# Nanobody side chains at a helical surface of ComFB

An arginine stands out on a helix of the target, competence protein ComFB from Desulfallaceae: a long, positively charged side chain just beyond a largely nonpolar stretch of valine, alanine, isoleucine and methionine. The binder here is a nanobody (VHH) facing this surface.

Target sequence, possibly one domain of the protein: MKIVNYTELAVKNILNELFENFSAKPNYCDCQLCKSRAAAMALNDLRPRYVTSDAELMAAKASFQSPSENAALVAIVMDAIRKVLNEPKHNFKPLTLE

Starting nanobody: QVQLQESGGGLVQAGGSLRLSCAASGTILSDNKVGWYRQAPGKQREWVAGIYIEDITNYADFVKGRFTISRDNAKNTVFLQMNSLKPEDTAVYYCNRIDFERRELAEPWGKGTQVTVSS

Co-folded model of the target and the binder:
């Protein structure tokens, strides 16, 4: 059984680019843990979009191109990055469960 | 009641510059997320740039390096400095703010400000 959460793909596709907007901040960090924390925080604030076919995937992608949905996605990810960088937790170990 | 008003558009030759203004009444823009959008004739409205909390900014790829968004809290105004303008930048430009809880733009669209770039 294969399902894909398009919202997760959308966040992952823009995460690295949005992180670089913070690169001039004195507490900037782009390590895997900070990126994972920001992605997780953003996804917990977003509605999932589960799809089971390529047609559904393309429809989900098209809906995220609307000005309203794109603005919300970017703003939620930007706020998540800001919060993670303002409260770093570099000493936490990443998930080991696959 | 919140109202946003765009201004600063005009006719300019390719390579020229314009500075657009987004002035607000009924809200304080310093703590809001504000975006600039544009719509060319026969095209869908598209996002151009955004300014976020702590003045973090983000830009669409087609304007990176040419446009700069900024905020003047004393004037309650967000600006879009547009340099190296191209004929493809010809559009009506709009500003709006984002409502996080509703996951949508917070205001109805204003009249916008026309930018026309001649070749």
């Amino acid at each position: 059984m294969k399902i894909v959460n398009y919202t997760e793909l959308a966040v992952k596709n823009i995460l690295n680019e949005l992180f670089e907007n913070f690169s001039a901040k004195p507490n900037y960090c782009d390590c895997q843990l900070c990126k994972s924390r920001a992605a997780a925080m953003a996804l917990n604030d977003l509605r999932p979009r589960y799809v089971t076919s390529d047609a559904e995937l393309m429809a989900a992608k098209a809906s995220f191109q609307s000005p309203s949905e794109n603005a919300a996605l970017v703003a939620i990810v930007m706020d998540a990055i800001r919060k993670v960088l303002n409260e770093p937790k570099h000493n936490f170990k990443p998930l080991t469960l696959e | 009641q919140v109202q946003l008003q765009e201004s600063g558009g005009g006719l300019v030759q390719a390579g020229g510059s314009l500075r657009l203004s987004c002035a607000a009444s009924g809200t304080i823009l310093s703590d809001n997320k504000v975006g600039w959008y544009r719509q060319a004739p026969g095209k869908q409205r598209e996002w151009v740039a955004g300014i976020y909390i702590e003045d973090i900014t983000n830009y669409a790829d087609f304007v990176k390096g040419r446009f700069t968004i900024s905020r003047d809290n004393a004037k309650n105004t967000v600006f879009l400095q547009m340099n190296s303008l191209k004929p493809e930048d010809t559009a009506v430009y709009y500003c709006n703010r984002i409502d996080f809880e509703r996951r949508e733009l917070a205001e109805p669209w204003g009249k916008g400000t026309q930018v026309t770039v001649s070749s």

Numbering is sequential along each chain and follows no antibody scheme. All structures and effects come from computation, with none measured by experiment. Each variant is made from the best design so far, called the reference, and compared with it.

## p.Glu54Arg and p.Phe100Ser

After p.Glu54Arg and p.Phe100Ser, the binder is predicted to bind more loosely. In the reference, Glu54 in CDR2 forms a salt bridge with target Arg82 and a hydrogen bond to target Asn86, while Phe100 in CDR3 rests on target Ile76. The variant has no reliable pose. Charge repulsion and the loss of a nonpolar ring are both plausible causes, but this pair cannot separate them.

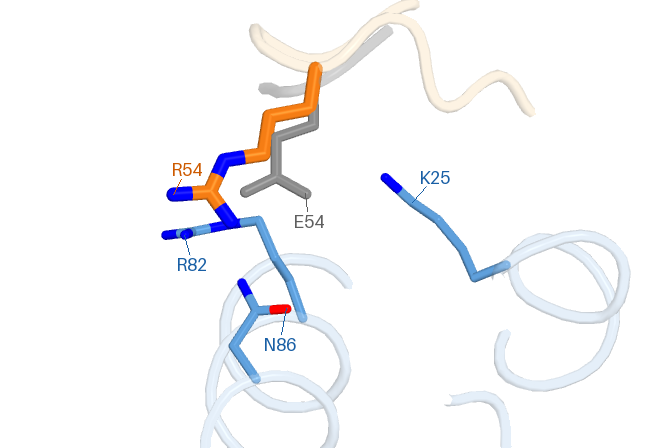
Close-up of p.Glu54Arg on the earlier pose, with the old side chain gray, the new one orange, and target Lys25, Arg82 and Asn86 blue. Here and below, any dashes link polar atoms that lie close in one sampled model; the text goes by what most predictions agree on, which may be fewer bonds.

## p.Arg103Asn

The bottom line on p.Arg103Asn is poorer predicted binding. Arg103 in CDR3 hydrogen-bonds to the backbone of target Asp45 and lies against target Ile76. With asparagine, the binder cannot be placed confidently. An amide can donate hydrogen bonds too, but this one is uncharged and probably too short to span the gap.

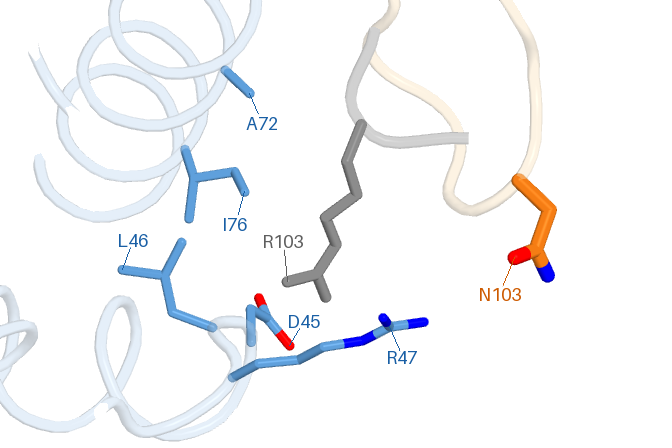
p.Arg103Asn laid onto the earlier pose, near target Asp45, Arg47 and Ile76.

## p.Asn58His

For variant p.Asn58His, computed affinity is higher than the reference's. Asn58 in CDR2 touches and hydrogen-bonds to target Asn21. Histidine does the same and also lies against target Glu17 and Leu18. Its ring seems to cover more of this helix while preserving the polar contact. His58 is carried forward.

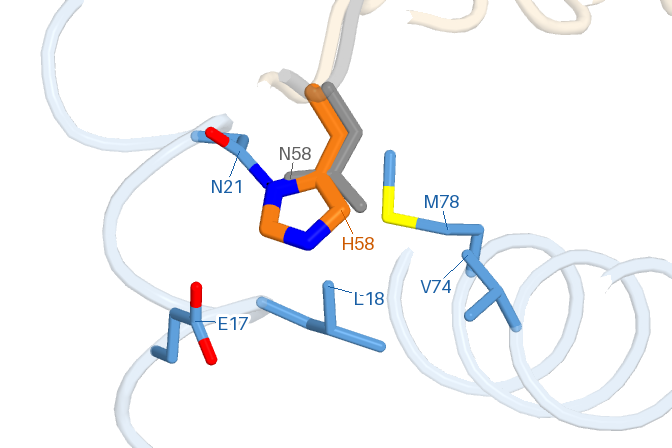
p.Asn58His beside target Glu17, Leu18 and Asn21.

## p.Arg103Val

Seemingly, the p.Arg103Val variant's predicted affinity is far below that of the reference. Arg103 here leans on target Asp45 and hydrogen-bonds to its backbone, whereas the valine variant yields no dependable pose. Valine has neither the reach nor a side-chain donor. Together with the asparagine result, this suggests a need for arginine's length, its charge, or both.

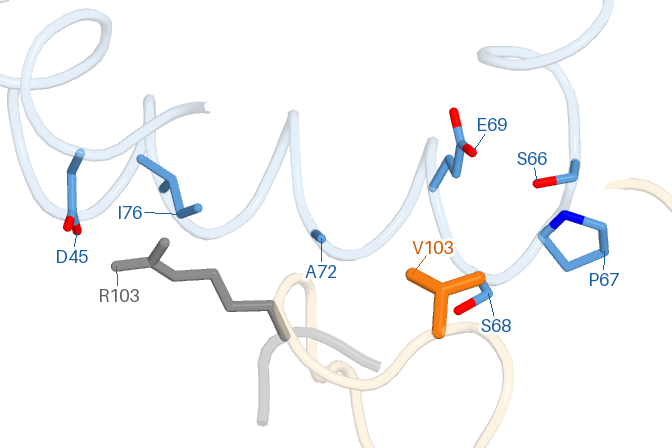
p.Arg103Val laid onto the earlier pose, with target Asp45, Glu69 and Ile76.

## p.Glu54Thr

On the matter of p.Glu54Thr, modelled binding suffers badly. The binder gives up the carboxylate that pairs with target Arg82 and hydrogen-bonds to target Asn86, and its position on the target becomes uncertain. Threonine is polar but short and neutral, so polarity alone is apparently not enough here.

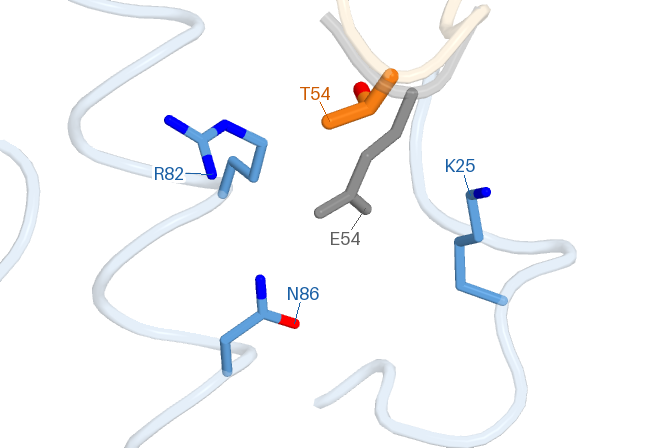
p.Glu54Thr laid onto the earlier pose, near target Lys25, Arg82 and Asn86.

## p.Tyr52Leu

After p.Tyr52Leu, the binder is expected to bind much more loosely. Tyr52 in CDR2 covers target Val74, Ala75 and Met78, a nonpolar patch on one helix. No convincing complex emerges with leucine. It is hydrophobic, but presumably cannot reproduce the broad, flat face of an aromatic ring.

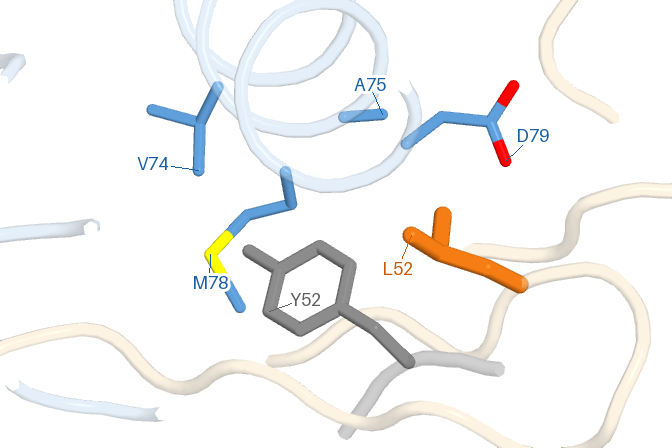
p.Tyr52Leu by target Val74, Ala75 and Met78.

## p.Lys33Phe

The bottom line on p.Lys33Phe is improved binding in the prediction. Lys33 in CDR1 touches target Ala75 and forms a salt bridge with target Asp79. Phenylalanine trades that bridge for nonpolar contact with target Val74 as well as Ala75, which may be worth more than an ion pair competing with water.

Other contacts change too. Binder Glu54 gains a salt bridge with target Lys25 but loses its bond to Asn86, and binder His58 stops packing against target Asn21. In CDR3, Phe100 reaches target Ala75 and the Leu105 backbone hydrogen-bonds to target Ser68. The gain may therefore be spread across the interface. Phe33 joins the reference.

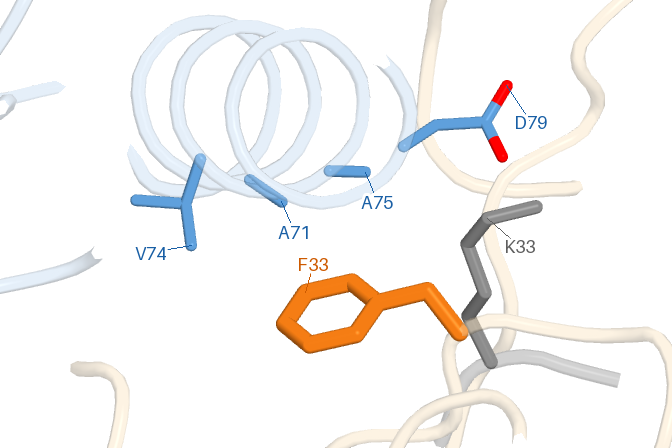
p.Lys33Phe with target Val74, Ala75 and Asp79.

## p.Glu54Asp

For variant p.Glu54Asp, predicted affinity is higher. In this reference, Glu54 has a salt bridge and a backbone hydrogen bond with target Lys25. Aspartate, one carbon shorter, instead lies against target Arg82 and pairs with its charge, which may suit this loop geometry better. Binder His58 settles back against target Asn21, although binder Tyr37 loses target Pro67 and binder Phe100 loses target Ala75. Asp54 is kept.

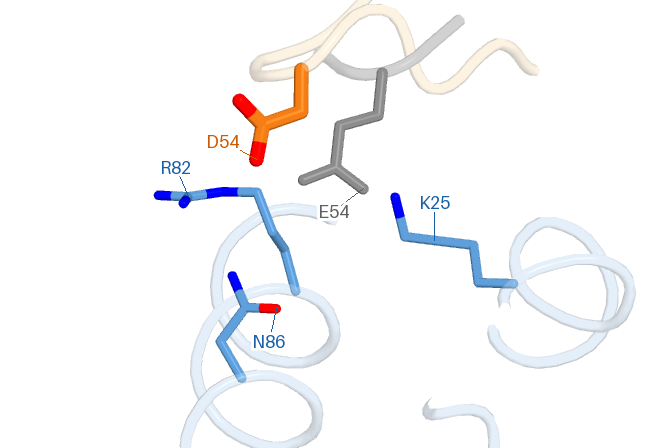
p.Glu54Asp among target Lys25, Arg82 and Asn86.

## p.Phe33Tyr

The p.Phe33Tyr variant's computed affinity appears lower than the reference's. Phe33 now sits on target Ala75 and Asp79, while tyrosine sits on Val74 and Ala75. Binder Tyr37 regains target Pro67, but binder His58 loses its contact with target Glu17 and both its packing and hydrogen bond with Asn21. Accommodating the extra hydroxyl may disturb the fit of CDR2. Phe33 stays.

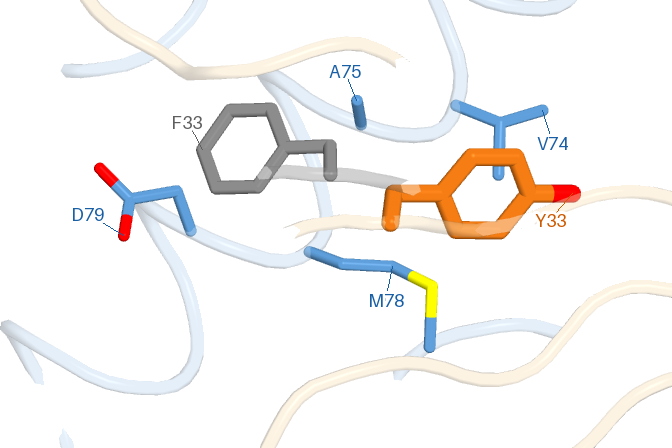
p.Phe33Tyr near target Val74, Ala75 and Asp79.

## p.Phe33Val

As for p.Phe33Val, modelled binding improves. Valine keeps the contact with target Ala75 and drops the ring's contact with the charged target Asp79, while binder Phe100 returns to Ala75. A compact nonpolar group appears to be sufficient here, and may let neighbouring loops sit closer. Val33 enters the reference.

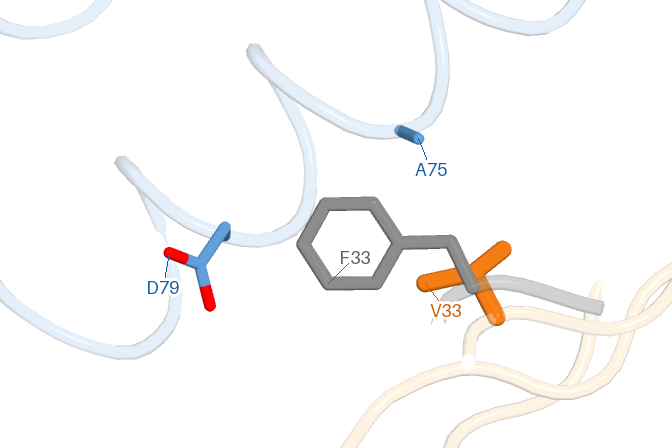
p.Phe33Val facing target Ala75 and Asp79.

## p.Tyr52Gly

After p.Tyr52Gly, the binder is predicted to hold on far more loosely. Glycine leaves no side chain to cover target Val74, Ala75 and Met78, and no trustworthy pose is found. It may also make CDR2 more flexible, but the similar result with leucine points to the missing ring as the shared cause.

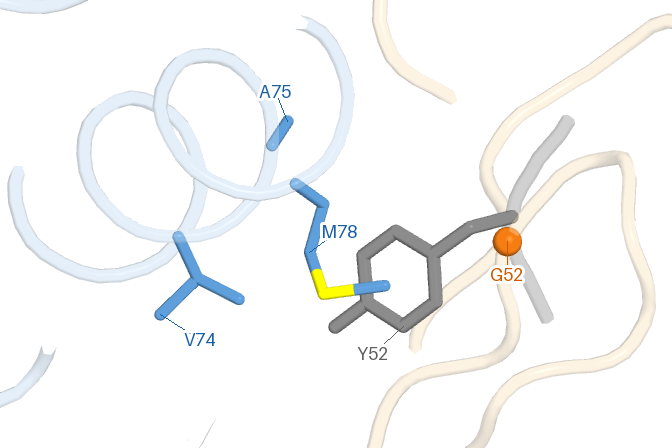
p.Tyr52Gly opposite target Val74, Ala75 and Met78.

## p.Phe100Tyr

The bottom line on p.Phe100Tyr is that predicted binding is essentially unaffected. Phe100 touches target Ala75 and Ile76, and tyrosine retains only Ile76. Binder Glu104 also comes close to the like-charged target Glu69. Either ring seems able to cover the isoleucine, and the hydroxyl finds no hydrogen bond with the target. The reference keeps Phe100.

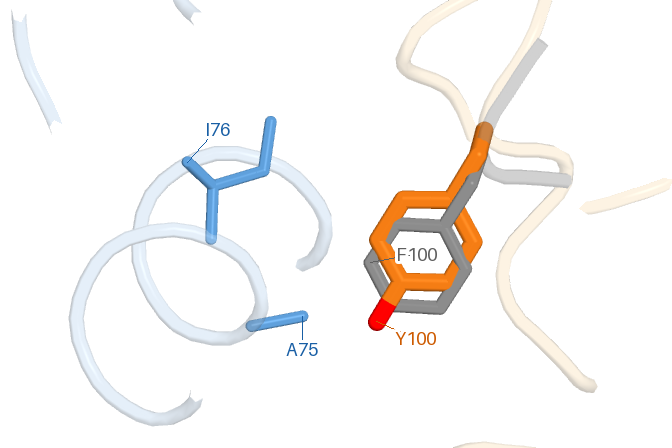
p.Phe100Tyr beside target Ala75 and Ile76.

## p.Ile56Glu

For variant p.Ile56Glu, computed affinity is far lower. Ile56 in CDR2 nestles among target Asn21, Phe22, Lys25 and Met78. Glutamate instead forms salt bridges with target Lys25 and Arg82 and a hydrogen bond to Asn86, and the pose shifts. Binder Gln39 and Gln44 pick up target Pro67 and Gln65 respectively, but binder Val33 loses target Ala75 and binder Tyr52 loses both Val74 and Ala75.

The new ion pairs look attractive in isolation, yet they apparently cannot make up for the lost nonpolar packing. Ile56 remains.

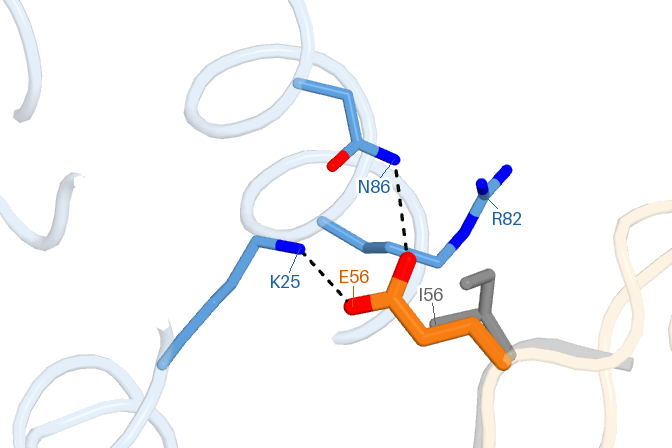
p.Ile56Glu with target Lys25, Arg82 and Asn86, the old binder laid onto the new pose.

## p.Asp54Arg

Seemingly, the p.Asp54Arg variant's modelled affinity falls well below the reference's. Asp54 pairs with target Arg82. With arginine the binder adopts a different pose, in which residue 54 touches target Asn21 and makes a backbone hydrogen bond to it. The likely reason is that a positive charge fits poorly near target Arg82 and Lys25. Phe100 is intact this time, so the charge reversal is costly on its own in this background.

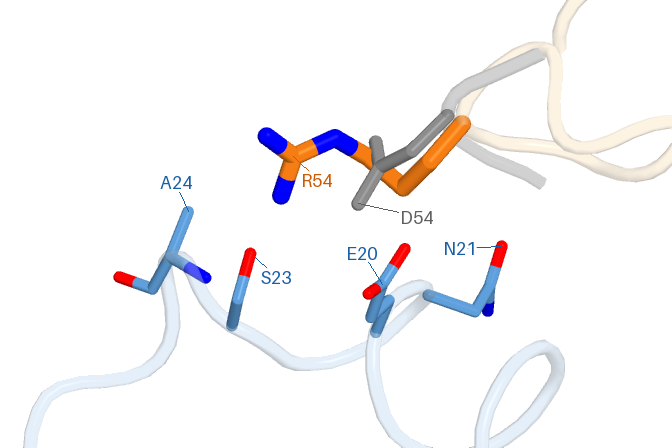
p.Asp54Arg near target Glu20, Asn21 and Ala24, the old binder laid onto the new pose.

## p.Val33Pro and p.Ile53Lys

On the matter of p.Val33Pro and p.Ile53Lys, predicted binding improves. Proline touches target Ala75 just as valine does. Lysine in CDR2 lies against target Arg82 as isoleucine does, while bringing a like charge close to it. These contacts do not explain the gain. Proline might stiffen CDR1, but neither replacement is tested alone, so neither can take the credit. Both are carried forward.

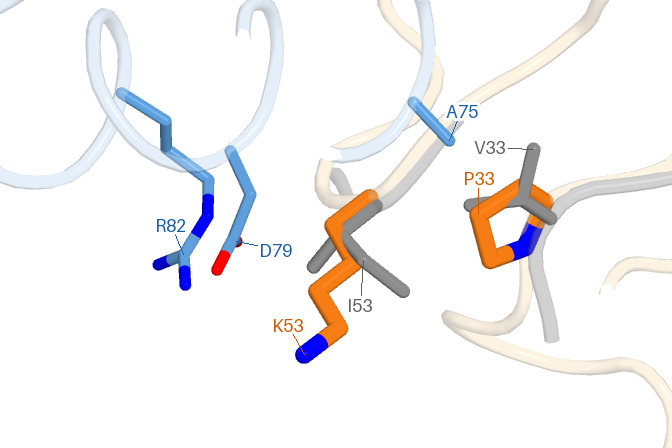
p.Val33Pro and p.Ile53Lys with target Ala75, Asp79 and Arg82.

## p.His58Tyr

After p.His58Tyr, the binder is expected to bind much more loosely. His58 lies against target Glu17, Leu18 and Asn21 and hydrogen-bonds to Asn21. Tyrosine keeps Glu17 and Leu18, reaches target Val74 and hydrogen-bonds to Glu17, but loses Asn21 entirely. The larger ring probably overshoots a site that histidine fits. His58 stays.

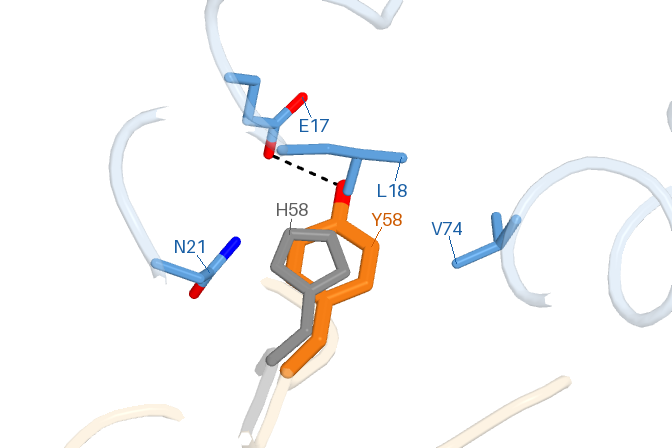
p.His58Tyr among target Glu17, Leu18, Asn21 and Val74.

## p.Asp54Glu

The bottom line on p.Asp54Glu is about the same computed binding. In the current reference, Asp54 simply rests against target Arg82. Glutamate adds a salt bridge with it and a hydrogen bond to target Asn86, with no clear benefit. Aspartate's earlier advantage thus seems to depend on the surrounding residues, with the negative charge being the more consistent preference. Asp54 is retained.

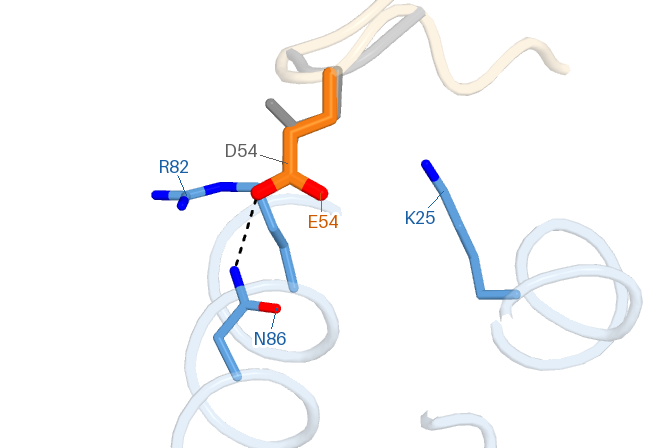
p.Asp54Glu near target Lys25, Arg82 and Asn86.

## p.Lys53Ile and p.His58Asn

For the variant with p.Lys53Ile and p.His58Asn, predicted affinity is lower. Both replacements restore starting residues. Isoleucine removes the like charge beside target Arg82 but only grazes that residue. Asparagine touches target Leu18, without histidine's contacts to Glu17 and Asn21. Binder Asp54 also loses target Arg82 and binder Ile98 loses target Ala72, while binder Arg103 is no longer near the like-charged target Arg47.

The result agrees with the earlier preference for His58, but it does not isolate the effect of Lys53. The reference is unchanged.

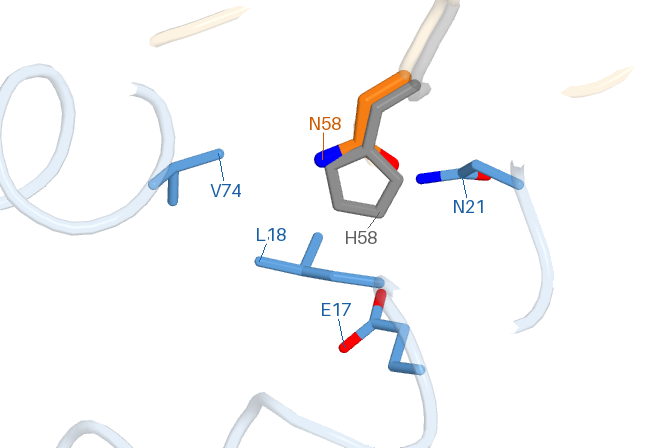
p.His58Asn with target Glu17, Leu18, Asn21 and Val74.

## The resulting design and what the target wants

The best design carries p.Lys33Pro, p.Ile53Lys, p.Glu54Asp and p.Asn58His. It is predicted to bind far better than the starting nanobody, with a confidently modelled interface.

Final nanobody: QVQLQESGGGLVQAGGSLRLSCAASGTILSDNPVGWYRQAPGKQREWVAGIYKDDITHYADFVKGRFTISRDNAKNTVFLQMNSLKPEDTAVYYCNRIDFERRELAEPWGKGTQVTVSS

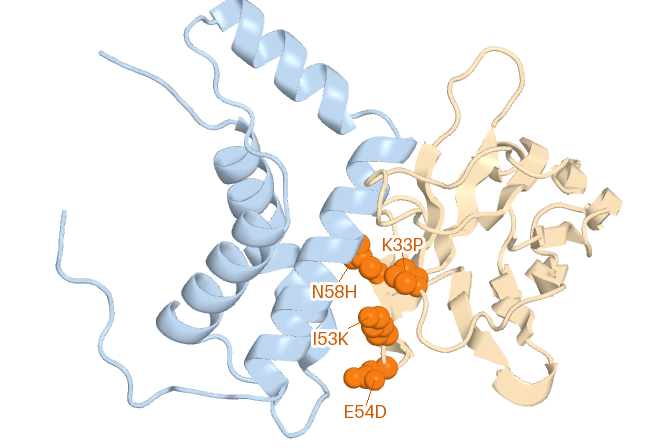
The whole final complex, with the target pale blue, the binder pale orange and side chains that differ from the start as orange spheres.

The predictions favor a nonpolar centre. Binder Tyr52 supplies a broad ring over target Val74, Ala75 and Met78, and binder Ile56 fits against target Phe22 and Met78. Binder position 33 does best with a compact nonpolar residue on target Ala75: valine, or proline when paired with Lys53. At binder position 100, either phenylalanine or tyrosine can cover target Ile76. Binder Ile98 and Leu105 extend the surface over target Ala71, though neither is varied.

Around that centre, the predictions favor particular polar groups. These are an acid at binder position 54 near target Arg82, histidine at binder position 58 to cover target Glu17 and Leu18 while hydrogen-bonding to Asn21, and arginine at binder position 103, which in the final model reaches both the backbone and the charge of target Asp45.

They argue against shrinking binder Tyr52 or Arg103, putting threonine or arginine at 54, and placing tyrosine at 33 or 58. Above all, they disfavor trading nonpolar packing for extra salt bridges, as glutamate does at binder position 56.